The starting design was an antibody Fv directed at an MbcA/ParS/Xre family antitoxin from Pseudomonadaceae, and it had no well-defined predicted position on that target. All structures and binding effects described here were computed, not measured. Residues are numbered sequentially along each chain, not by an antibody convention.

Target: MGSADGYLSAAMSLQASEVFCRLVETLDALLELYEGDLEGALRWLTAPNVVLANERPVELLATEAGTRAVQQAIHAIEYGLPV

Starting design: VH: QVQLVQSGAEVKKPGASVKVSCKASGYTFTIKQISWVRQAPGQGLEWMGVIIDEDKTHYAQKLQGRVTMTTDTSTSTAYMELRSLRSDDTAVYYCARFLRIRAGVWGQGTTVTVSS VL: DIQMTQSPSSLSASVGDRVTITCRASEDIDSFLSWYQQKPGKAPKLLIYAADTLETGVPSRFSGSGSGTDFTLTISSLQPEDFATYYCQQGLSGITFGQGTKLEIK

The first variant made two light-chain mutations, Y to D at position 49 in the framework and S to V at position 93 in CDR-L3. Put simply, they made the predicted grip looser than that of the reference, the best design so far. Neither design docked convincingly, so contacts could not explain the difference.

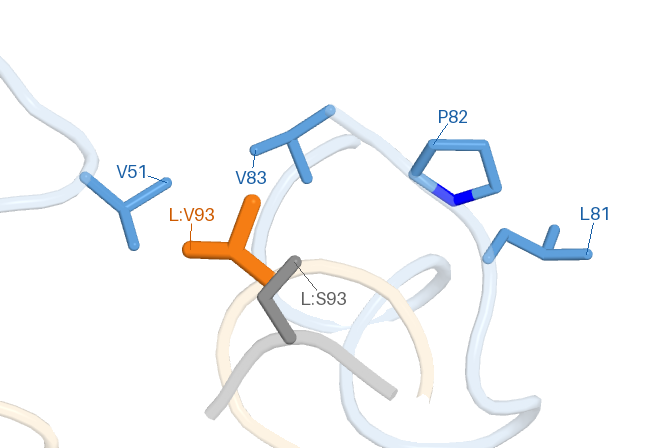
Light-chain S to V at position 93 near target V51, L81, P82 and V83, with the old side chain gray, the new one orange and the target blue. Throughout, dashed lines are the polar contacts of just the one model drawn; some don't hold up in repeat predictions, and the text doesn't count them.

With heavy-chain K to D at position 32 (CDR-H1) and L to F at position 99 (CDR-H3), predicted binding seemed stronger. A defined pose emerged, in which D32 grazed target Y79 and F99 brushed target E35. Such light contacts hardly explained the gain. This variant became the reference.

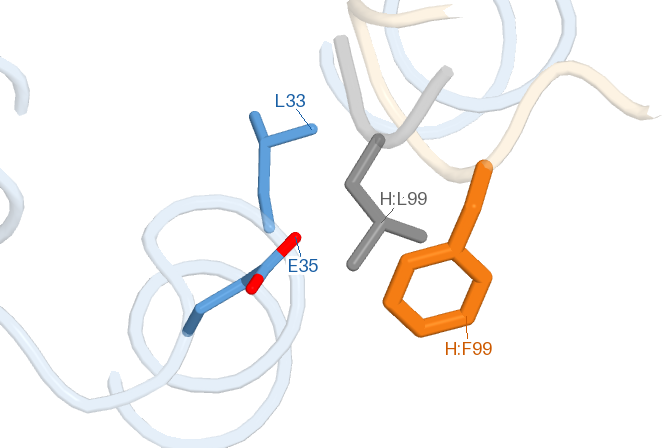
Heavy-chain L to F at position 99, with target L33 and E35.

Heavy-chain F to I at position 99 and R to F at position 100 gave, by the model's reckoning, a far weaker binder. R100 had formed salt bridges with target E32 and E78, hydrogen-bonded to the E32 backbone and rested against L33. Phenylalanine offers neither charge nor a side-chain donor, which may be why the pose dissolved.

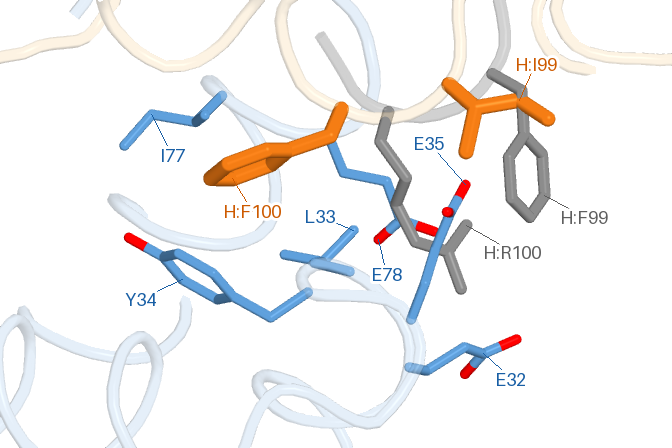
Heavy-chain F to I at position 99 and R to F at position 100, with target E32, L33, E35 and E78.

Heavy-chain F to H at position 99 and R to E at position 102 loosened the predicted hold and left the placement uncertain. R102 had formed a salt bridge with target E35, so the charge reversal plausibly turned attraction into repulsion.

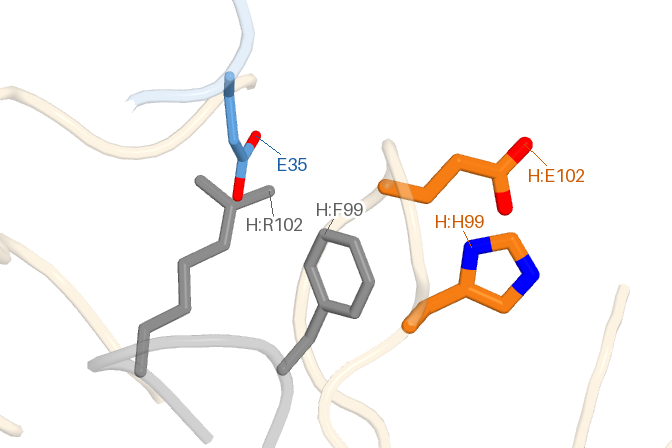
Heavy-chain F to H at position 99 and R to E at position 102, overlaid on the earlier pose beside target E35.

For heavy-chain R to T at position 102 with light-chain F to L at position 32 (CDR-L1), computed binding was much weaker, with no settled pose. Threonine could not keep the salt bridge to target E35, and leucine offered less surface than the ring that had lain against target L33, Y34 and I77. Either loss could have mattered.

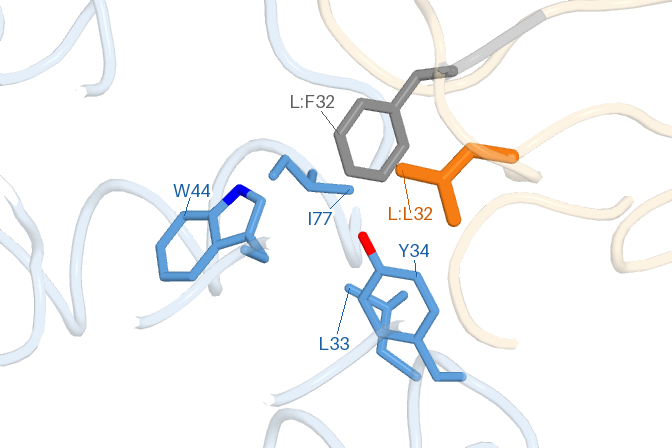
Light-chain F to L at position 32, with target L33, Y34, W44 and I77.

Heavy-chain Q to Y at position 33 and light-chain S to N at position 93 produced a stronger binder in the model. Q33 had touched target Y79 and hydrogen-bonded to its backbone. The larger Y33 instead bonded to H75 and packed against H75, Y79 and L81, while N93 preserved serine's backbone bond to target V83. Nearby, heavy-chain V50 and F99 gained packing as I52 and H58 lost some. The broader aromatic contact may have helped, and both mutations entered the reference.

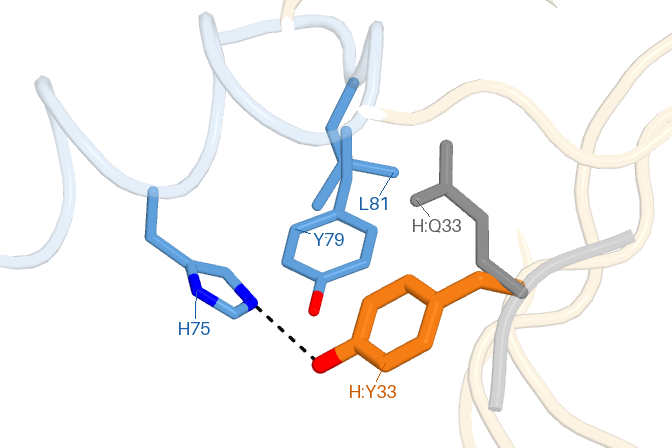
Heavy-chain Q to Y at position 33, with target H75, Y79 and L81 and the old binder overlaid on the new pose.

Heavy-chain R to S at position 100, paired with light-chain F to L at position 32, sharply weakened predicted binding and left no reliable pose. Serine lacked the reach and charge to pair with target E32, and the ring against target L33, Y34 and I77 was again missing.

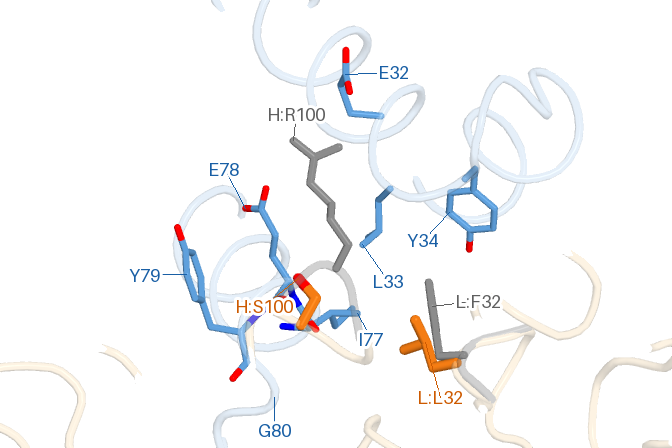
Heavy-chain R to S at position 100 and light-chain F to L at position 32, overlaid on the earlier pose near target E32, L33, Y34 and I77.

With heavy-chain R to K at position 100 and light-chain G to L at position 91, expected affinity fell below the reference. Yet lysine kept the salt bridge to target E32 and the backbone bond to E78. Where G91 had skimmed target I77, L91 packed against G80, and heavy-chain I101 gained contact with target L33. The contacts did not account for the decline.

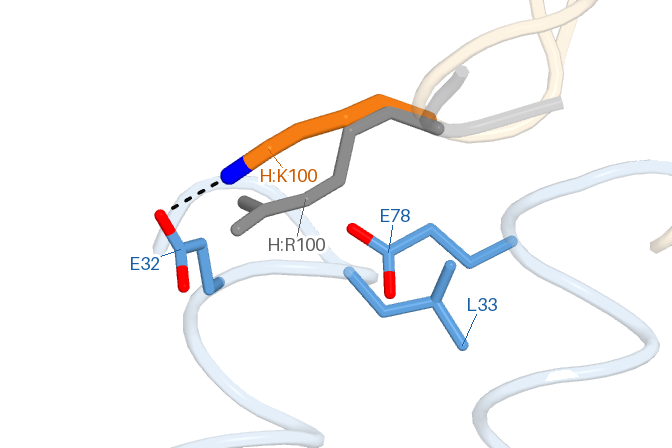
Heavy-chain R to K at position 100, with target E32, L33 and E78.

The model judged heavy-chain F to M at position 99 with light-chain D to N at position 30 a much weaker binder, without a clear pose. F99 had lain against target E78 and Y79, while D30 had hydrogen-bonded to target Y34 and formed a salt bridge with R43. Losing either the rigid ring or the negative charge could have been responsible.

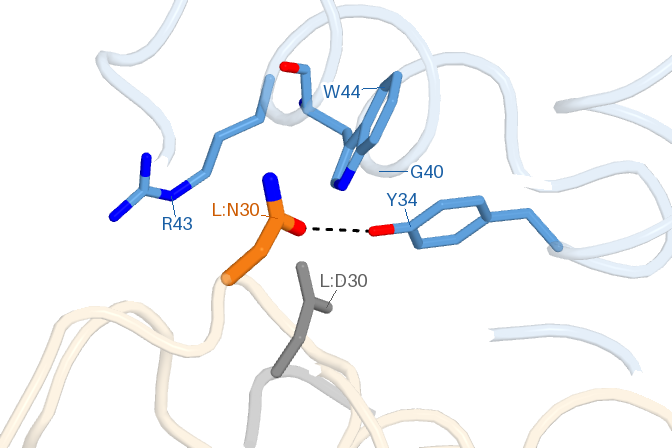
Light-chain D to N at position 30, with target Y34, G40, R43 and W44.

Heavy-chain F to L at position 98 and light-chain I to L at position 95 greatly loosened the modelled grip, and the docking became uncertain. F98 had only grazed target E78 and Y79, whereas I95 had sat against G80. Glycine exposes its backbone to close packing, so even altered branching may have spoiled the fit.

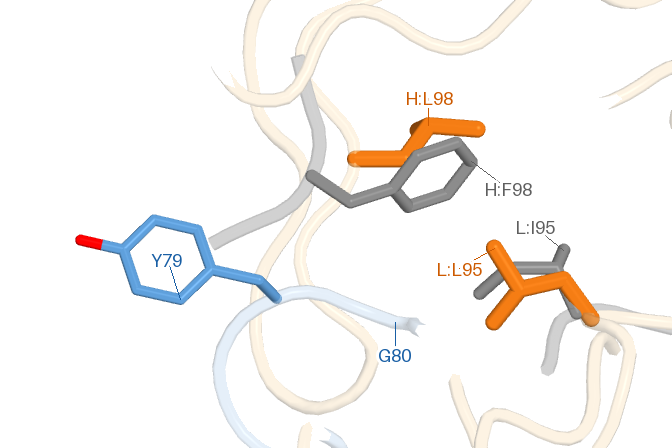
Heavy-chain F to L at position 98 and light-chain I to L at position 95, overlaid on the earlier pose near target Y79 and G80.

For light-chain S to K at position 31 and F to Y at position 32, predicted binding was far below the reference, with no dependable pose. S31 had made no lasting contact. F32 had occupied the largely hydrophobic patch of target L33, Y34 and I77, where an added hydroxyl might have been hard to accommodate.

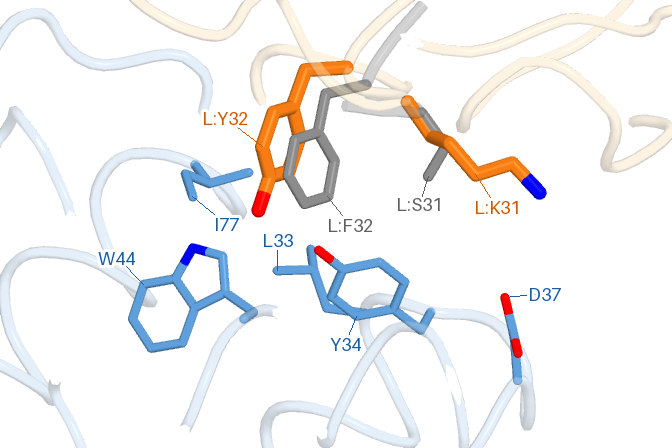
Light-chain S to K at position 31 and F to Y at position 32, overlaid on the earlier pose near target L33, Y34, D37 and I77.

Heavy-chain Y to S at position 33 with light-chain F to Y at position 32 was also modelled as a far weaker binder of uncertain placement. Serine was probably too short to replace tyrosine's contacts with target H75, Y79 and L81, though the recurring light-chain tyrosine was equally suspect.

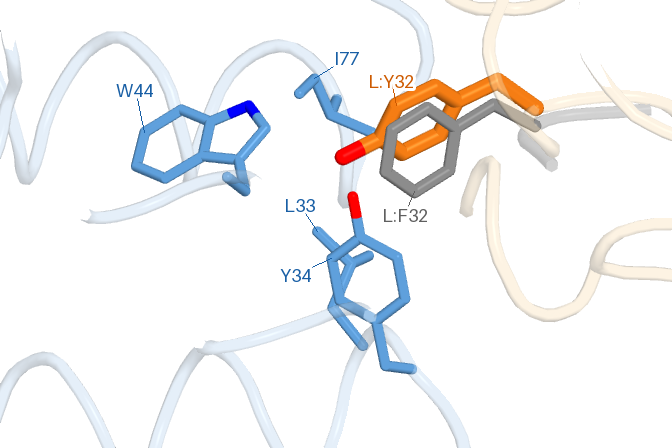
Light-chain F to Y at position 32, overlaid on the earlier pose near target L33, Y34, W44 and I77.

Heavy-chain Y to N at position 33 and F to K at position 98 tightened the predicted hold. N33 gave up target H75 and L81 but still touched Y79 and hydrogen-bonded to the E78 backbone. K98 replaced a glancing ring contact with hydrogen bonds to the backbones of target I77 and E78. These residues lie near a helix end, where free carbonyls typically welcome donors and positive charge, a plausible source of the gain. Heavy-chain I52 and H58 regained packing, V50 lost its contact, and F99 shifted to target E35. This variant became the reference.

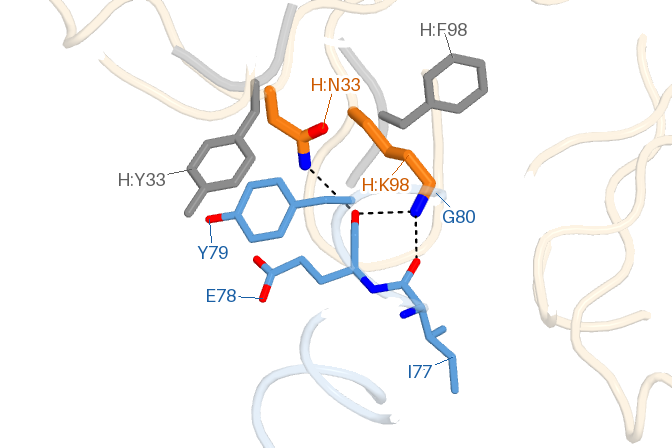
Heavy-chain Y to N at position 33 and F to K at position 98, with target I77, E78, Y79 and G80 and the old binder overlaid on the new pose.

With light-chain T to L at position 53 (CDR-L2) and I to V at position 95, computed affinity dropped steeply. Position 53 went from no steady contact to brushing target G40, but the shorter V95 lost hold of G80. Heavy-chain K98 also lost its bond to target E78, and F99 its packing on E35, suggesting a disturbance across the interface.

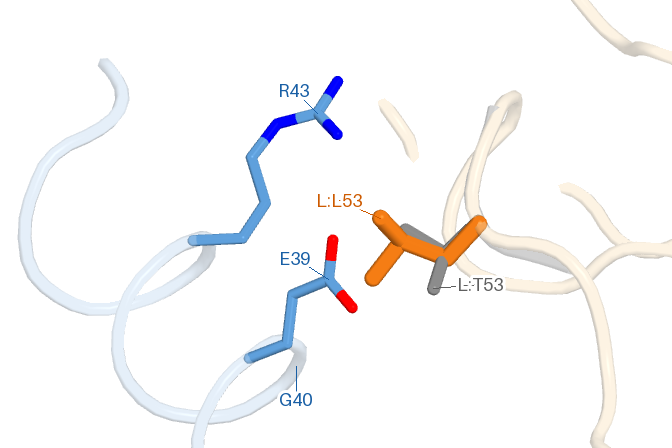
Light-chain T to L at position 53, with target E39, G40 and R43 and the old binder overlaid on the new pose.

Heavy-chain K to S at position 56 (CDR-H2) with light-chain T to L at position 53 made a much weaker binder by the model's estimate. Neither original residue had steadily touched the target, so contacts did not explain why the pose was lost.

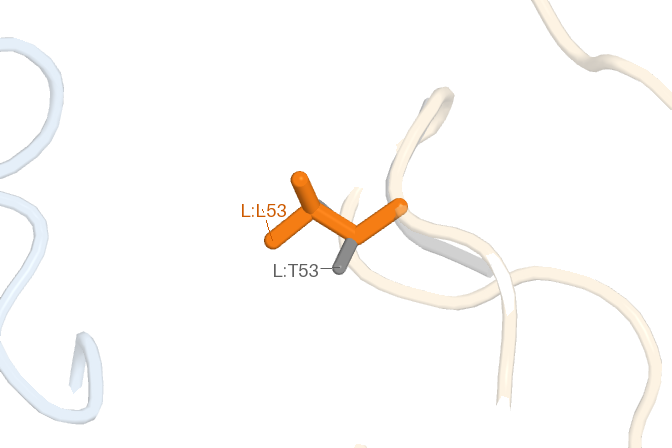
Light-chain T to L at position 53, overlaid on the earlier pose, with no target residue close enough to draw.

Heavy-chain F to L at position 99 and light-chain I to V at position 95 greatly weakened predicted binding. V95 still reached target G80 this time, but L99 only grazed E35, and heavy-chain R102 lost its packing there too. The smaller side chain may have left that edge less supported.

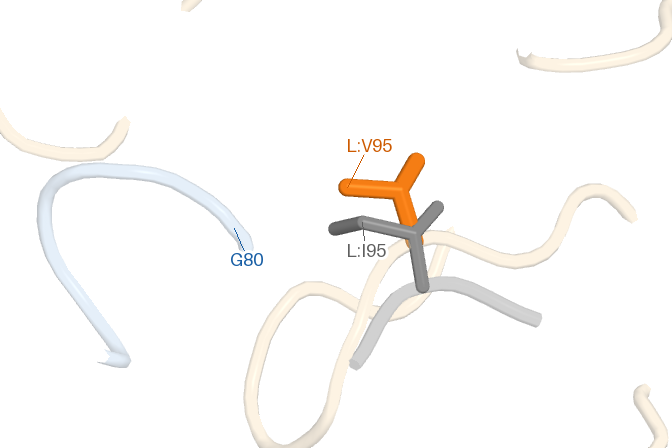
Light-chain I to V at position 95, with target G80.

The best design overall therefore carried heavy-chain D32, N33, K98 and F99 with light-chain N93. It was predicted to bind far better than the start, although its interface was modelled with only moderate confidence.

Final design: VH: QVQLVQSGAEVKKPGASVKVSCKASGYTFTIDNISWVRQAPGQGLEWMGVIIDEDKTHYAQKLQGRVTMTTDTSTSTAYMELRSLRSDDTAVYYCARKFRIRAGVWGQGTTVTVSS VL: DIQMTQSPSSLSASVGDRVTITCRASEDIDSFLSWYQQKPGKAPKLLIYAADTLETGVPSRFSGSGSGTDFTLTISSLQPEDFATYYCQQGLNGITFGQGTKLEIK

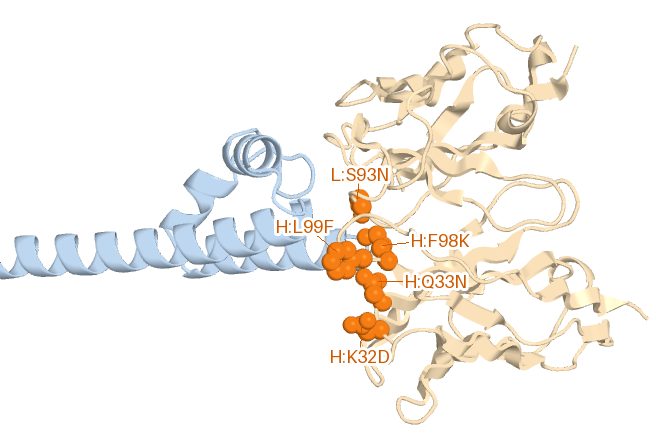
The final complex, with the target pale blue, the binder pale orange and side chains that differ from the start as orange spheres.

Because mutations came in pairs, no single one was proved decisive. Taken together, the predictions favored arginines at heavy-chain positions 100 and 102 against target E32, E78 and E35, with F99 alongside, and hydrogen-bond donors at heavy-chain positions 33 and 98 facing the backbone of target I77 and E78. They favored light-chain F32 against target Y34, W44 and I77, and I95 against G80. The target's tail was held by packing from heavy-chain I52 and H58 and by hydrogen bonds from light-chain N93 and G94 to its backbone. The predictions argued against neutralizing or reversing the arginines' charge, replacing either phenylalanine or reshaping I95, and gave no support to assuming that a conservative substitution would be harmless.